Fitting a helical minibinder to a basic, histidine-rich surface

A surface crowded with lysine, arginine and histidine poses a chemical problem: its groups are well solvated, so a binder that covers them has to replace the water they lose. The site considered here, on the bacterial 2,4-dihydroxyhept-2-ene-1,7-dioic acid aldolase, was mostly helical and set such groups beside a patch of nonpolar side chains. Every complex described below was a computer model, and every binding outcome was a prediction drawn from such models rather than a measurement.

The target sequence was: MADLRGARPMQTEATVATQHGALYIKKLCRHFGHKVPVQRADNKARIEFPFGDCRIVVDDNHVHFTMTVAAPDDLSRAEQVVADHFVRMATHDQPQVVWNRSRS

The starting binder, 76 residues long, was: MLSFEEMLAEIEDPKYRKQLLKVKKKYYKLKPKVEKQLAKLKPGSWAYFQATEELYFLYDEGVDIKENSLEEAANA

Predicted starting complex, target first:
């Protein structure tokens, strides 16, 4: 990755192909809801981590993650926490989570 | 927010009941150790967040056992 000294990324997103997104997000939200505020309604969810905000949209074939962190140094940890927990919930397939970073 | 007793009340299959009782035992063995650890940590810190992980994974394993039991019964 090129040096980003002037514009450090504070937002990341991932779109994950899976037909089991509703189940996986239910499990993810249940787990994190023990520890942090979580809102879940219809096909959307929001998880308020100490390091930042995670918003989730689920459709039939995908799960869409968008995260904004409070500090640029937290971005890699945020990506790892969410992806590792999501993959752990993903018992019916082995989805891959690929993050795309952007300036927020 | 089901307790382990409430989860057990939903399960008739002895296989799943036995599995859930094992998870309950692990959970309550771990819980006081985690609570002691949390007393030494700043709420809102990353260390505090991480200290509860295993305990909540055990709780969620219990929920999954109950749900698997109900799903299997519905498909029988």
């Amino acid at each position: 990755m090129a040096d980003l000294r002037g514009a450090r990324p504070m937002q990341t997103e991932a779109t994950v192909a899976t037909q089991h997104g509703a189940l996986y997000i239910k499990k993810l939200c249940r787990h994190f809801g023990h520890k942090v505020p979580v809102q879940r309604a219809d096909n959307k969810a929001r998880i308020e981590f100490p390091f930042g905000d995670c918003r989730i949209v689920v459709d039939d074939n995908h799960v869409h993650f968008t995260m904004t962190v409070a500090a640029p140094d937290d971005l890699s940890r945020a990506e790892q926490v969410v992806a590792d927990h999501f993959v752990r919930m993903a018992t019916h397939d082995q989805p891959q989570v690929v993050w795309n970073r952007s300036r927020s | 927010m089901l307790s382990f007793e409430e989860m057990l009340a939903e399960i008739e299959d002895p296989k799943y009941r036995k599995q859930l009782l094992k998870v309950k035992k692990k959970y309550y063995k771990l819980k006081p150790k985690v609570e002691k650890q949390l007393a030494k940590l700043k709420p809102g810190s990353w260390a505090y967040f991480q200290a509860t992980e295993e305990l909540y994974f055990l709780y969620d394993e219990g929920v999954d056992i109950k749900e698997n039991s109900l799903e299997e019964a519905a498909n029988a």

The binder met the target through its third helix. At one end, its W46 and F49 lay against the nonpolar patch, and from there E53, D60, D64 and E67 ran along the target's basic residues. Each candidate was made from the best design so far and compared with it. All substitutions were in the binder.

The first candidate combined F to I at position 57 with E to R at position 67. F57 had rested on the target's H31, R88 and M89, and E67 had formed a salt bridge with its K26. The pair was predicted to be very harmful, and no reliable bound arrangement emerged. Losing the ring or placing a positive charge near a lysine could each have been responsible.

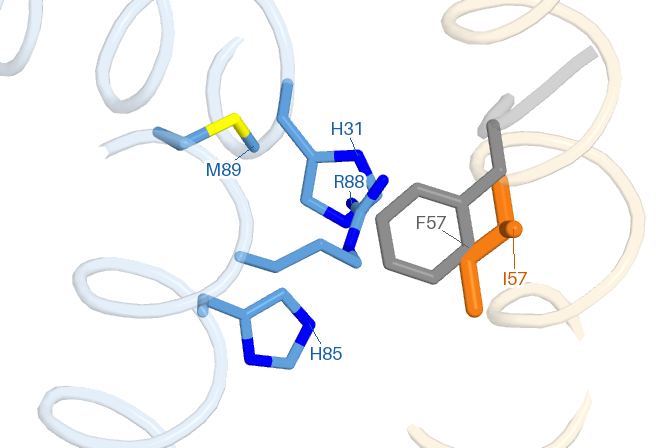
F to I at position 57 near target H31, H85, R88 and M89, with the old side chain gray, the new one orange and target residues blue. Dashes in these pictures mark polar contacts in a single prediction; the discussion ignores those that don't recur across predictions.

Next came Y to L at position 59 and D to L at position 60. Y59 had leaned on target H34, while D60 had paired with target R30 and hydrogen-bonded to H31 and H34. This was computed to be strongly unfavorable, with no dependable pose. Leucine cannot supply those polar bonds, a plausible cause, although the substitutions were not separated.

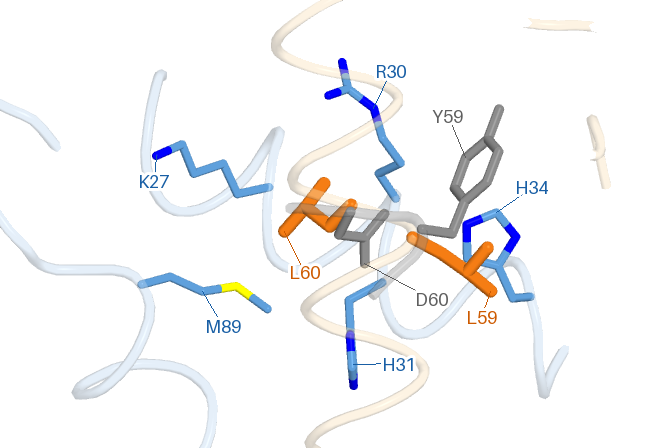
Leucines at positions 59 and 60 near target K27, R30, H31, H34 and M89.

E to D at position 53 shortened an acid that had hydrogen-bonded to target H31 and H85 and formed a salt bridge with K35. The substitution was predicted to be very helpful, and this candidate became the best design so far. D53 kept the same partners, so the contacts alone did not explain the gain. Perhaps the shorter, less flexible side chain held its carboxylate in place at lower cost.

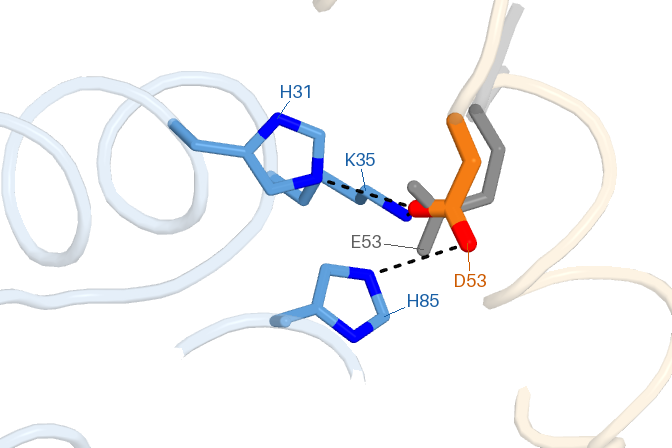
E to D at position 53 among target H31, K35 and H85.

Another candidate carried W to D at position 46 and Y to S at position 59. The tryptophan had covered target F51, R77 and V81, and the tyrosine had touched H34. The result was computed to be highly unfavorable. D46 formed a salt bridge with R77 but left F51 and V81, and S59 hardly reached H34. The new charge pair apparently could not repay the lost packing.

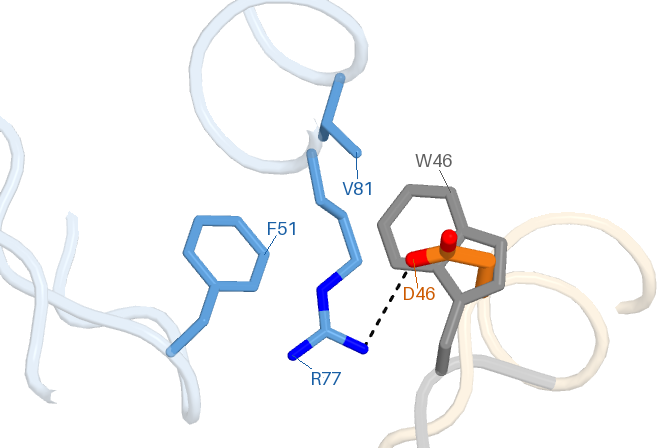
W to D at position 46 beside target F51, R77 and V81.

D to N at position 53 was tried with Y to F at position 56. D53 had engaged target H31, K35 and H85, and Y56 had lain against H34 and K35. Though conservative in shape, the pair was predicted to do great harm, and the binder found no convincing placement. Removal of the charge facing K35 was a likely cause, but loss of the hydroxyl might have contributed.

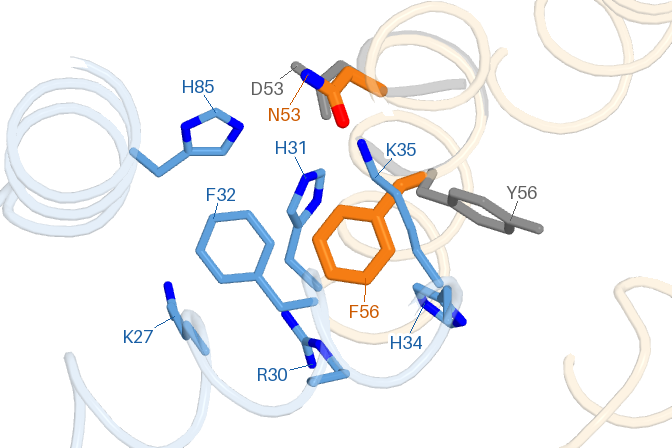
Substitutions at positions 53 and 56, laid onto the earlier pose, near target H31, H34, K35 and H85.

Y to H at position 56 and F to H at position 57 were then made together. Y56 had contacted target H34 and K35, and F57 had by now been touching H31, H85, R88 and M89. The combination was computed to be favorable and was carried forward. H56 kept its packing and added a hydrogen bond to K35, while H57 gave up H85 and M89 but hydrogen-bonded to R88. Small polar rings seemed to suit these surroundings, though neither could be credited alone.

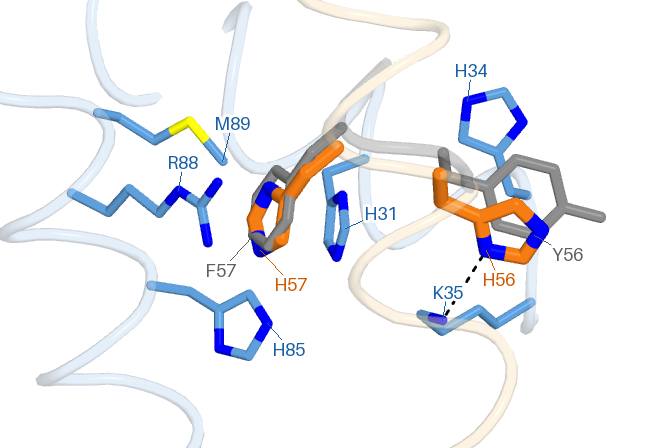
Histidines at positions 56 and 57 near target H31, H34, K35, H85, R88 and M89.

D to S at position 53 replaced the carboxylate held among target H31, K35 and H85 with a hydroxyl. The prediction was a very harmful change. Serine scarcely reached those residues, and the backbone hydrogen bond from binder F49 to K35 disappeared, as did the contact of binder M1 with H34. A short, neutral group probably could not anchor this cluster.

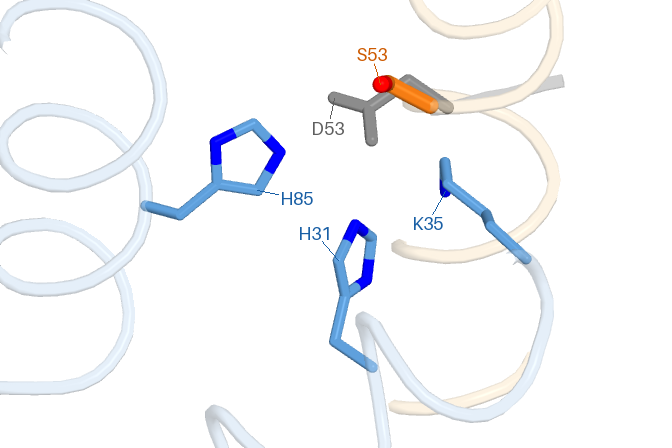
D to S at position 53 among target H31, K35 and H85.

D to V at position 53 offered the same partners a branched hydrocarbon. It was computed to be strongly unfavorable. Valine only grazed them, and binder F49 and T52 lost their hydrogen bonds to K35, although D60 gained packing against H31. The aspartate thus appeared to support its neighbors' bonds as well as its own.

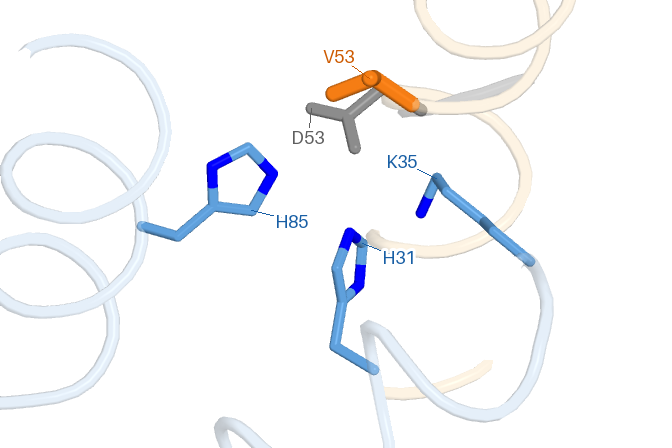
D to V at position 53 facing target H31, K35 and H85.

Farther along the helix, D to Y at position 64 accompanied E to D at position 67. D64 had formed salt bridges with target K27 and R30, and E67 with K26. The pair was predicted to be harmless but no improvement, so it was not kept. Y64 lay against K27 and R30, D67 only brushed R30, and binder D60 lost its salt bridge to R30. New packing may have offset the lost charge pairs.

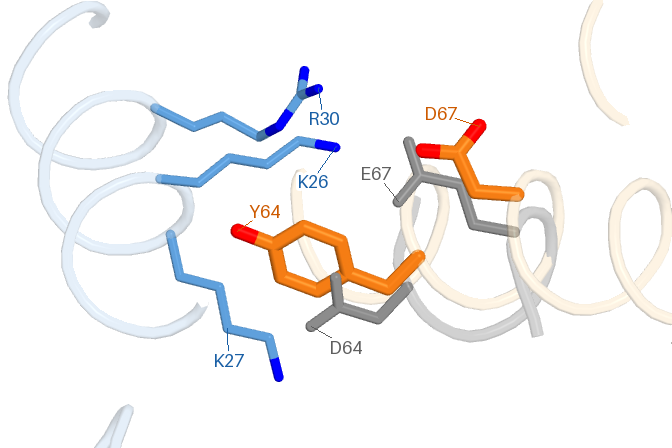
D to Y at position 64 and E to D at position 67 near target K26, K27 and R30.

The following candidate joined D to P at position 53, the partner of target H31, K35 and H85, with Y to F at position 59, next to H34. It was computed to be unfavorable. F59 still touched H34, but proline made little contact, and binder H56 and H57 lost their hydrogen bonds. Binder W46 traded V81 for D74, suggesting a shifted fit. The missing carboxylate was the likelier cause, though the contacts did not show why the penalty was milder than with serine or valine.

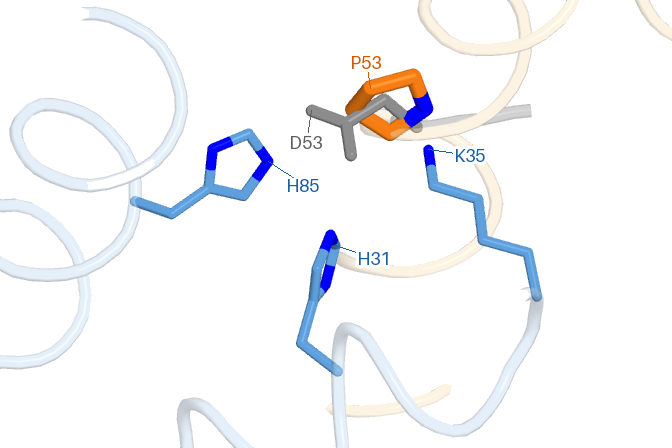
D to P at position 53 near target H31, K35 and H85.

D to P at position 60 removed an acid that had paired with target R30 and hydrogen-bonded to H34. Severe harm was predicted, and no trustworthy complex was obtained. Proline lacks both the charge and the backbone amide hydrogen that a helix uses, so either loss could have mattered.

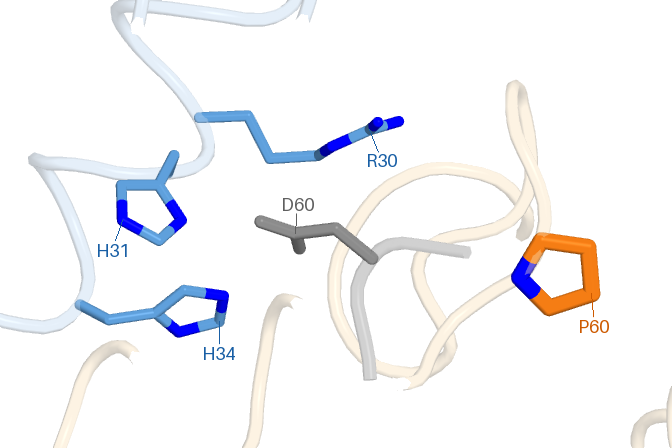
D to P at position 60, laid onto the earlier pose, near target R30, H31 and H34.

D to W at position 64 put a large ring where the acid had bridged target K27 and R30. The computed effect was about neutral, and the aspartate stayed. W64 settled against target L23 and K27, while binder D60 again lost its salt bridge to R30. As with tyrosine, packing seemed able to stand in for charge here.

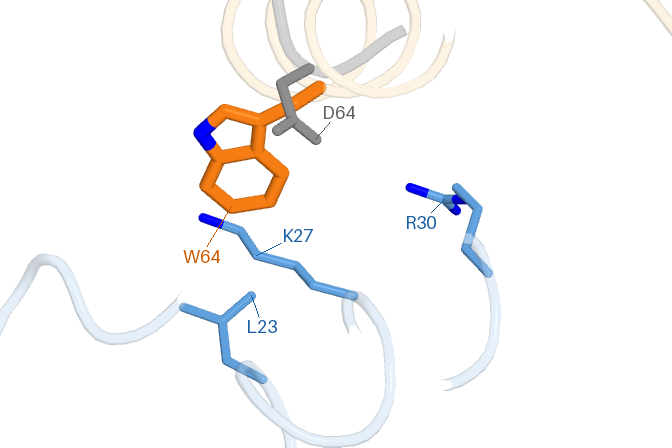
D to W at position 64 near target L23, K27 and R30.

F to G at position 49 came with T to H at position 52. The binder's F49 had nestled among target F32, K35, V36, F49 and V81, with a backbone hydrogen bond to K35, and T52 had also bonded to K35. This candidate was computed to be highly unfavorable. Glycine kept almost no contact, H52 found no lasting partner, and binder H56 lost its bond to K35. Emptying the nonpolar patch probably mattered, though it was not tested alone.

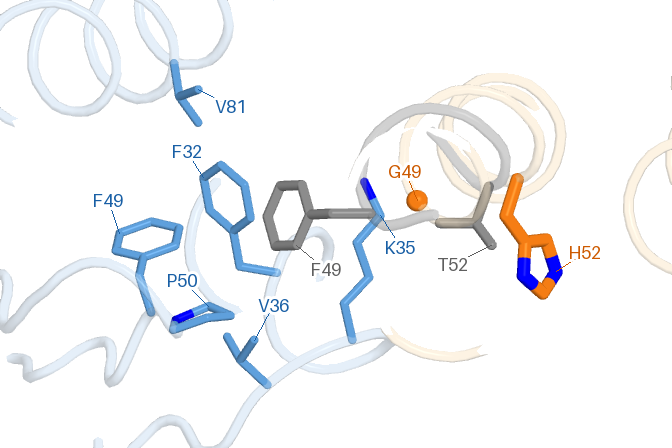
Substitutions at positions 49 and 52 near target F32, K35, V36, F49, P50 and V81.

V to I at position 23, in the second helix, was combined with S to F at position 45. Neither old residue had touched the target consistently. The pair was predicted to be helpful and entered the best design so far. I23 remained out of contact, whereas F45 spread over target V36, F49, P50 and F51. Binder Y48 gained contact with K35, and binder F49 reached H85 but lost target F49 and its backbone bond to K35. Wider nonpolar burial was the likely benefit, although an internal effect of I23 could not be excluded.

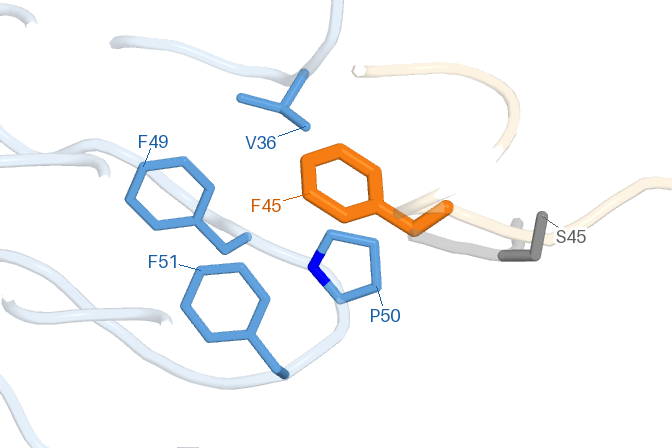
S to F at position 45 beside target V36, F49, P50 and F51.

H to Y at position 56 was paired with D to W at position 60. H56 had packed against target H34 and K35 and bonded to the lysine, and D60 had engaged R30, H31 and H34. The predicted harm was large. Both rings made contact, but the polar bonds of both positions vanished, and binder Y59, V63 and E67 lost their partners. The bulky tryptophan may have pushed this stretch of helix away.

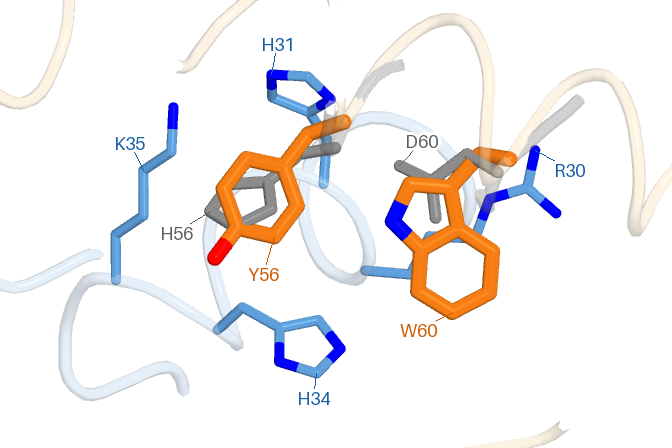
H to Y at position 56 and D to W at position 60 near target R30, H31, H34 and K35.

D to E at position 60 lengthened the acid serving target R30, H31 and H34. It was predicted to be harmless, without a gain, and was not adopted. E60 retained the salt bridge to R30 and the hydrogen bond to H34, but not the bond to H31. Length seemed to matter less here than at position 53.

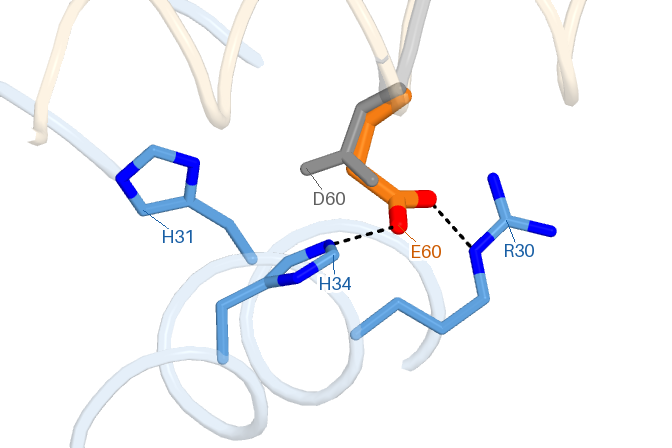
D to E at position 60 near target R30, H31 and H34.

W to D at position 46 was also tried with D to Q at position 60. W46 had covered target F51, R77 and V81, and D60 had held R30, H31 and H34. The outcome was computed to be strongly unfavorable. D46 kept only a salt bridge to R77, Q60 touched only K27, and binder D64 lost R30. Both the nonpolar and the charged parts of the interface had apparently loosened.

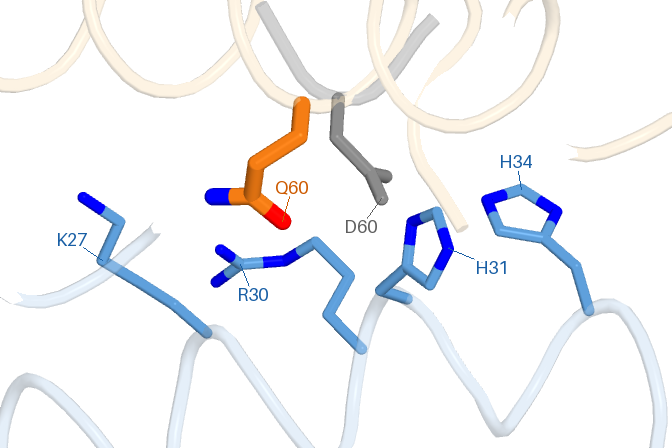
D to Q at position 60 near target K27, R30, H31 and H34.

The best design overall carried I23, F45, D53, H56 and H57. It was predicted to bind far better than the start, with a confidently modeled interface.

Its sequence was: MLSFEEMLAEIEDPKYRKQLLKIKKKYYKLKPKVEKQLAKLKPGFWAYFQATDELHHLYDEGVDIKENSLEEAANA

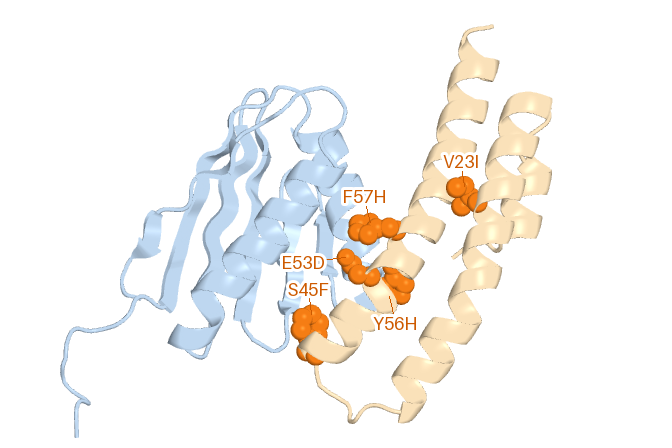
The final complex, with the target pale blue, the binder pale orange and side chains that differ from the start as orange spheres.

The predictions favored a helix with an aromatic end and an acidic middle. Large rings at binder positions 45, 46 and 49 covered the target's nonpolar patch around F32, V36, P50, F51 and V81. Position 53 showed the clearest preference, for aspartate among target H31, K35 and H85, while position 60 accepted either acid opposite R30. Histidines at 56 and 57, favored as a pair, combined packing with hydrogen bonds to target K35 and R88. Position 64 tolerated rings without benefit. The changes to avoid were removing the charge at 53 or 60, placing proline at either, and stripping the rings from 46 or 49, although several of these warnings rested on paired substitutions.